Engineer: How does a binder cover a largely helical surface where greasy side chains lie among polar ones that need hydrogen-bond partners? The target is an anti-sigma factor antagonist from Cyanophyceae, and the binder is an 84-residue minibinder.

Target: MITYRKGNSVLIQPKGHLDLEGGMTLKHKLTEVICDRHDLCIVDLTEVEFIDSAGLTALIYGLNLALENGCRLTLHNPHPSVKLVFEITQLDQVFEIVESTQLEQDFSAMPELIFTAVPLVSAA

Starting binder: QRRARRVYILYMEYKDREYEIFAWTRRDDGIPQLNLVLFANDDDDGGGYFRRIARLPARGGSFSSDDELAAAARAAAREFLEQQ

Backbone model:
Amino acid sequence: MITYRKGNSVLIQPKGHLDLEGGMTLKHKLTEVICDRHDLCIVDLTEVEFIDSAGLTALIYGLNLALENGCRLTLHNPHPSVKLVFEITQLDQVFEIVESTQLEQDFSAMPELIFTAVPLVSAA
Amino acid sequence: QRRARRVYILYMEYKDREYEIFAWTRRDDGIPQLNLVLFANDDDDGGGYFRRIARLPARGGSFSSDDELAAAARAAAREFLEQQ
């Protein structure tokens, strides 16, 4: 599982099966990053081949925790088989599911903003 | 922003089998509804998981506490299972 951090945002890339073991691993990572007060947590499902109720439970736990901590949780790029699970359960009405083609590149290119920063150049 | 929605994870036992219930509320045409998804965890496929997913009929109503929601969810799941 690969994790990228930039500013107040985190990108998590689980791989393989979100089952009992994979779901537990994802749940622990989501707990870590959401409790560390990030504004945005992105779960990239591109490399996830399978999800069952244990994987869904891990994601629901993360959703509830994000709600409690003011963190936005988004799920990206589920495979058709995983997307079908969200559709059958209607959890696609609960989770924010996004399709993106250059997620890792776009995340790495995001600027870090300093809200109190003054521009380095001030013409005059 | 869209309001985040809590999803409840509940467990119940019926005829020696454990069931997992995901429950959340939403409004449908202005009517509050309890949405339910029921999973059966079976292990009879040679050591793996066997999953049954059933979406239960939505139940209208408002719930003043998590305990009321949980009781309603378990009651609905029990009624569904008794019809099988």

Analyst: Every structure and binding outcome here is a computational prediction, not an observation.

Engineer: Binder R6 lies against target N64 and forms a salt bridge with E68, while binder Y49 grazes target L20 and D52. Characterise the effect of R6->E with Y49->N.

Analyst: Neutral: predicted binding is about the same, so the starting design remains the current lead. E6 only brushes target N64 and L67, and N49 has no lasting contact. The pose shifts and binder F50 meets target V85, perhaps offsetting the lost salt bridge.

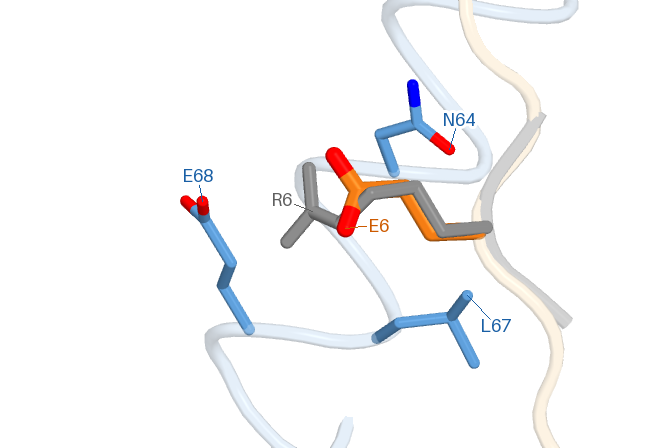
R6->E, with the old side chain gray, the new one orange, and target N64, L67 and E68 blue. Here and below, any dashes link polar atoms that lie close in one sampled model; the description keeps to bonds found in a majority of the models.

Engineer: Binder I9 rests on target T57 and I60, and binder V37 on target T89. Tell me whether I9->M with V37->F affects binding.

Analyst: It seems to: predicted binding weakens. M9 keeps the same partners and F37 adds target I88, but binder E20 loses its hydrogen bond to target T57. Either replacement may disturb the fit of the strands.

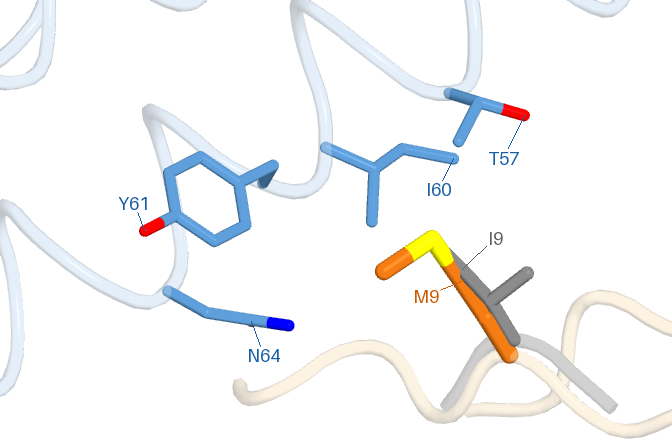
I9->M beside target T57, I60, Y61 and N64.

Engineer: Binder R2, in a loop, has no stable contact. Is the R2->K design a poorer binder than the current lead?

Analyst: No, it is predicted to be equivalent. K2 keeps the positive charge and merely grazes target Q93.

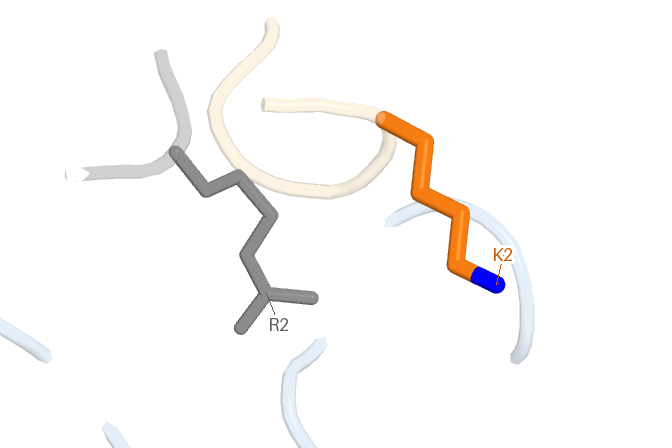
R2->K, with the old binder overlaid on the new pose and no target residue close enough to draw.

Engineer: Back to binder I9, on the first strand against target T57 and I60. Is I9->R predicted to bind more strongly?

Analyst: No, it appears to bind more weakly. R9 scarcely reaches target T57, binder E20 loses its hydrogen bond there, and binder F22 leaves target L56 and L91. A long, charged side chain probably fits this close-packed patch poorly.

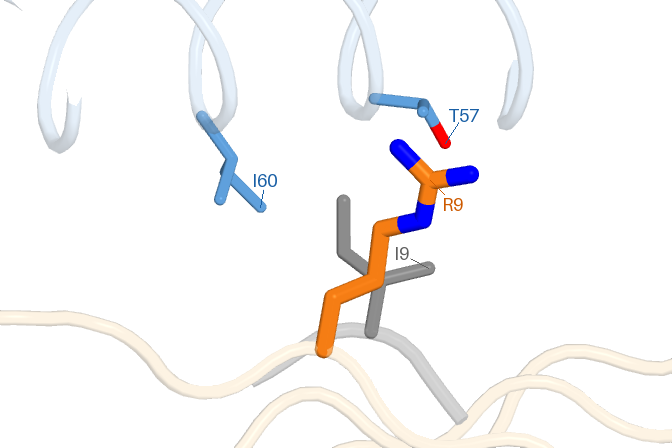
I9->R beside target T57 and I60.

Engineer: Binder V7 nestles against target I60 and V94, with a backbone hydrogen bond to N64. How does V7->L affect recognition?

Analyst: Predicted recognition suffers greatly, and no reliable pose emerges. That leaves no contacts to interpret, though the space may be too tight for leucine's extra carbon and different branching.

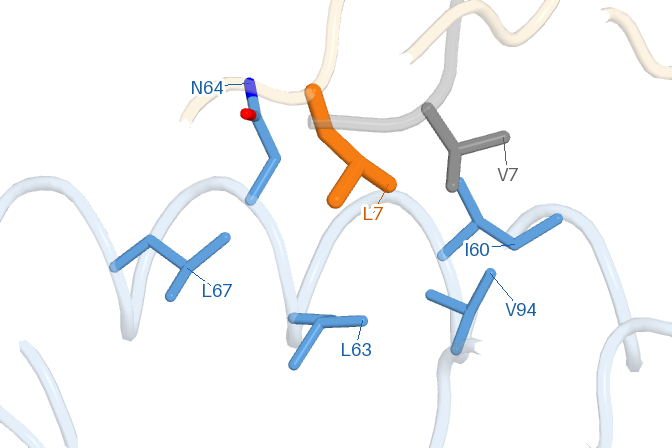
V7->L among target I60, L63, N64, L67 and V94.

Engineer: On the second strand, binder E20 hydrogen-bonds to target S53 and T57, and binder F22 covers target L56, I60 and L91. Characterise E20->F with F22->A.

Analyst: Unfavourable: modelled binding suffers. F20 finds no steady partner and A22 hardly reaches target I60. In a shifted pose, binder R55 meets target T89 while binder I9 leaves target T57. Lost hydrogen bonds and lost nonpolar bulk could each contribute.

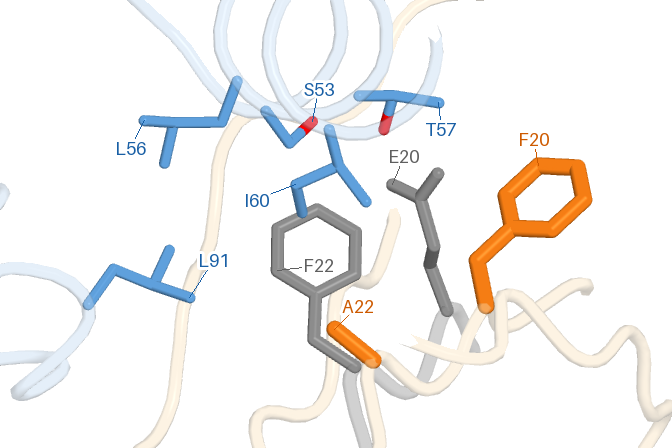
F22->A and E20->F beside target S53, L56, T57, I60 and L91.

Engineer: Tell me whether R2->H, at that unengaged binder loop position, affects binding.

Analyst: It doesn't appear to in the predictions. H2 hydrogen-bonds to the backbone of target D92, but such a bond may do little more than replace one to water.

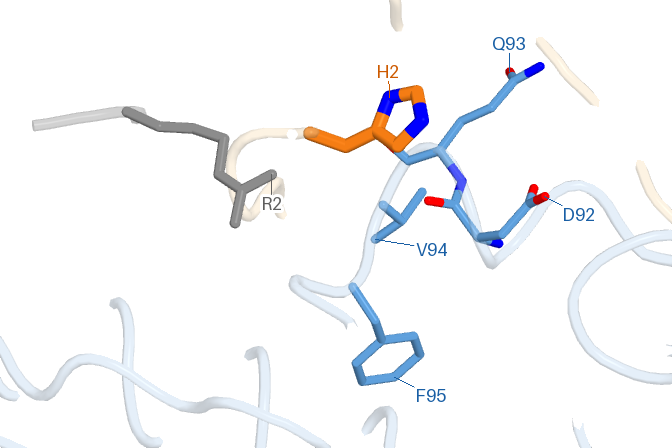
R2->H near target D92, Q93, V94 and F95, with the old binder overlaid on the new pose.

Engineer: Binder R6 touches target N64 and pairs with E68. Is R6->L a poorer binder than the current lead?

Analyst: Yes, it is predicted to be poorer. L6 still touches target N64, but the salt bridge goes, and binder F39 loses target L56. The charge pair may matter unless something compensates, as the shifted pose might in the R6->E, Y49->N design.

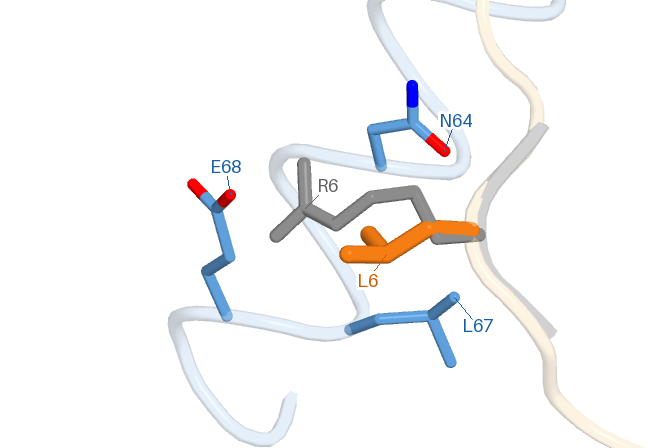
R6->L beside target N64, L67 and E68.

Engineer: Is R2->N, again replacing the binder's unattached arginine, predicted to bind more strongly?

Analyst: No, it appears comparable. N2 settles against target Q93, a contact probably too peripheral to matter.

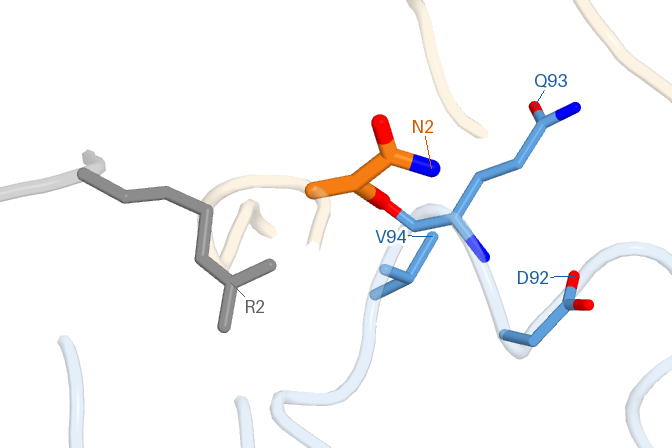
R2->N near target D92, Q93 and V94, with the old binder overlaid on the new pose.

Engineer: Binder R55, on the fourth strand, lies against target Q90 and hydrogen-bonds to it. Help me understand the effect of R55->Q on recognition.

Analyst: Predicted recognition looks essentially the same. Q55 only skims target Q90, which suggests the arginine's hydrogen bond is dispensable.

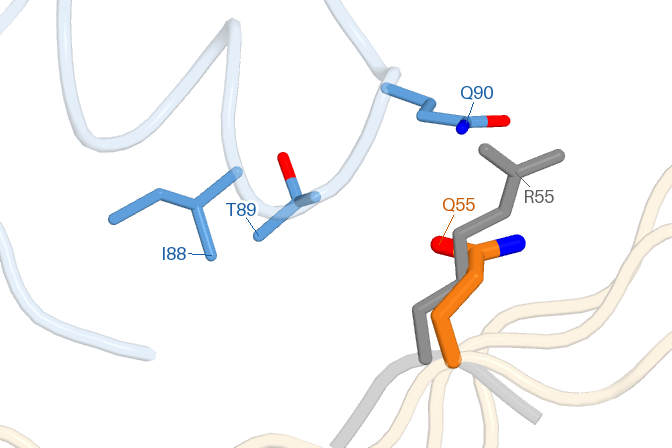
R55->Q beside target I88, T89 and Q90.

Engineer: Characterise R2->F, which puts a ring where the binder's arginine has no regular partner.

Analyst: Neutral: computed binding is unaltered. F2 finds no lasting contact either.

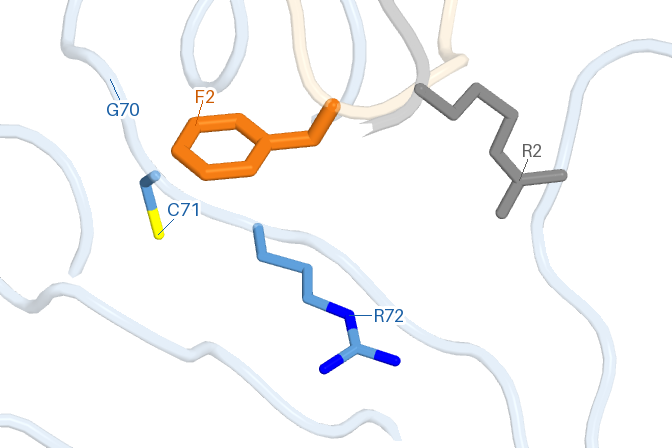
R2->F near target G70, C71 and R72, with the old binder overlaid on the new pose.

Engineer: Binder N35, on the third strand, just reaches target Q90. Does N35->L affect binding?

Analyst: It isn't predicted to. L35 brushes target Q90 and Q93, polar neighbours that probably offer leucine little. Binder F50 gains contact with target D52, without evident benefit.

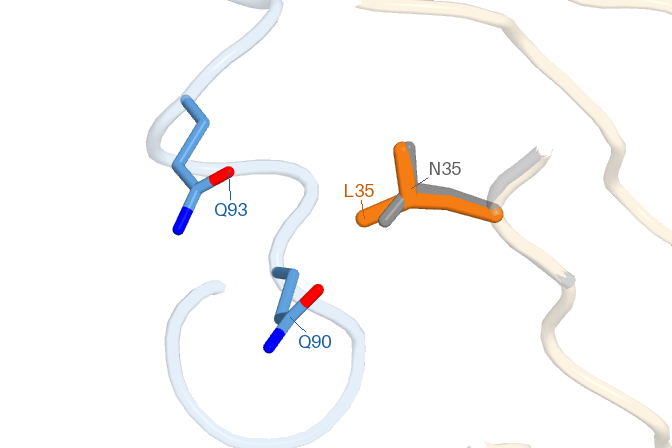
N35->L beside target Q90 and Q93.

Engineer: Binder A4, in a loop, leans on target L67. Is A4->Y a poorer binder than the current lead?

Analyst: No, an equivalent one by prediction. The pose shifts, with Y4 on target L63 and binder R2 taking over target L67, apparently an even trade.

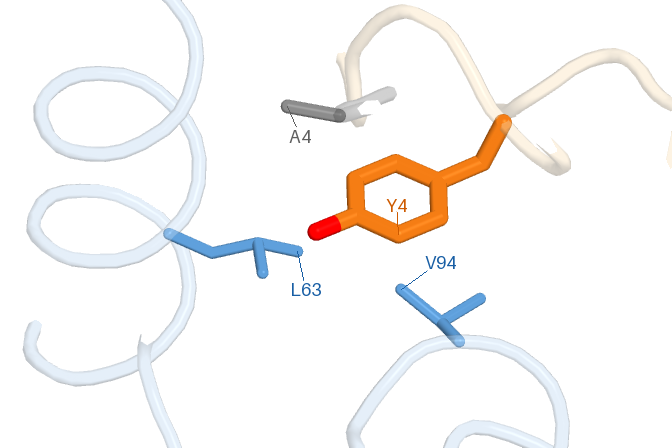
A4->Y near target L63 and V94, with the old binder overlaid on the new pose.

Engineer: Binder E20 hydrogen-bonds to target S53 and T57. Is E20->Q predicted to bind more strongly?

Analyst: Yes, it appears to, and this design becomes the current lead. Q20 bonds only to target T57 here, so the contacts alone don't explain the gain. A neutral amide may cost less than a carboxylate to pull out of water, while still bonding to a hydroxyl.

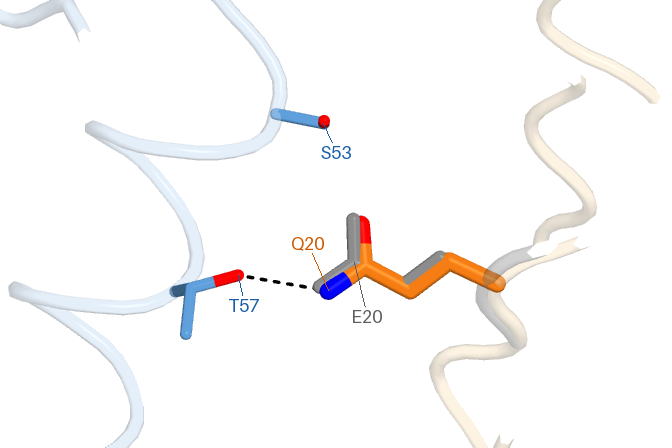
E20->Q beside target S53 and T57.

Engineer: Binder F22 covers target L56, I60 and L91, while binder R52, on the fourth strand, has no stable contact. What does F22->M with R52->F do to recognition?

Analyst: Predicted recognition improves greatly, and both changes join Q20 in the current lead. The pose shifts, M22 lies on target S53, L56 and I60, and F52 covers target I88 and T89. Flexible methionine may mould to the helix while the new ring buries more nonpolar surface, but neither change can be credited alone.

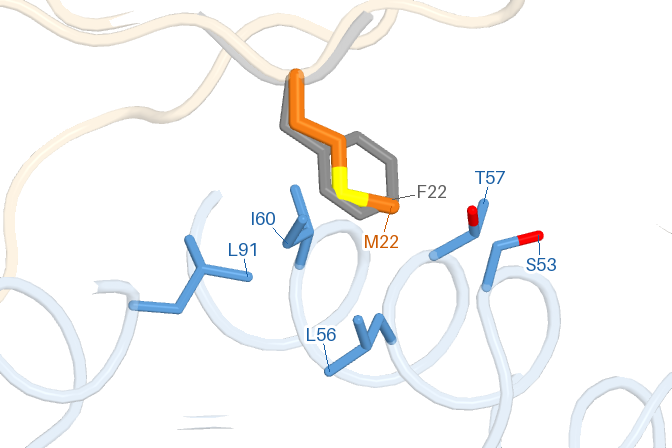
F22->M among target S53, L56, T57, I60 and L91.

Engineer: Binder R5 rests on target V94, and E79, in the binder's helix, has no steady target partner. Characterise R5->V with E79->R.

Analyst: Neutral: predicted binding is about level, so neither is kept. V5 lightly touches target L63, N64, L67 and V94, and R79 stays unengaged. Binder W24 gains a hydrogen bond to target Q93, possibly balancing the looser packing.

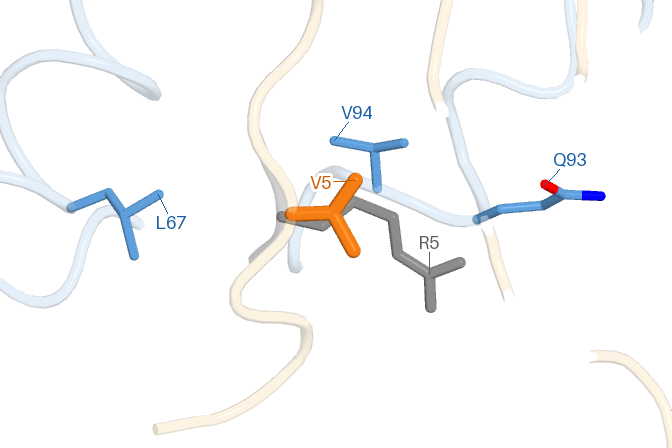
R5->V beside target L67, Q93 and V94.

Engineer: Binder Q1 makes no lasting contact, and binder F50 has a backbone hydrogen bond to target S53. Tell me whether Q1->F with F50->L affects binding.

Analyst: It seems to: computed binding weakens. F1 remains unengaged and L50 keeps the backbone bond. Binder Q20, however, loses a hydrogen bond to target S53 that it makes in the current lead. The F50 ring might help organise that region, though the two changes aren't separated.

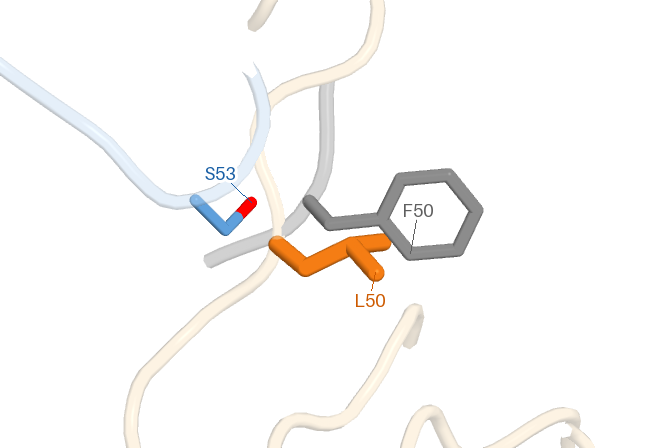
F50->L beside target S53.

Engineer: Which design is best overall?

Analyst: The one carrying E20->Q, F22->M and R52->F. It is predicted to bind far better than the start, with a confidently modelled interface.

Final binder: QRRARRVYILYMEYKDREYQIMAWTRRDDGIPQLNLVLFANDDDDGGGYFRFIARLPARGGSFSSDDELAAAARAAAREFLEQQ

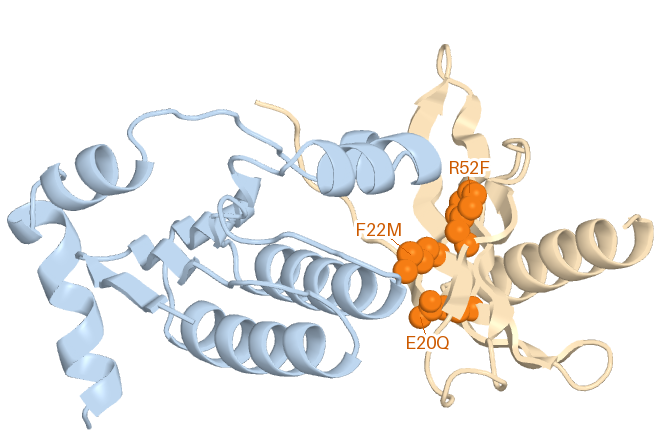
The whole final complex, with the target pale blue, the binder pale orange and side chains that differ from the start as orange spheres.

Engineer: So what does this target want from a binder?

Analyst: The predictions favor closely fitted nonpolar side chains: binder V7 on target I60 and V94, and binder I9 on target T57 and I60. They also favor, as a pair, flexible M22 on target L56 and I60 and aromatic F52 on target I88 and T89. Binder W24 covers target L91 and V94, though no change tests it.

Among the polar contacts, they favor neutral Q20 beside target S53 and T57, and probably positive R6 near target E68. Binder positions 2, 4, 5, 35 and 55 tolerate the changes tried, without gain.

In the binder, the predictions argue against leucine at 7 above all, and against arginine at 9 or leucine at 6. They also disfavor three pairings: I9->M with V37->F, E20->F with F22->A, and Q1->F with F50->L.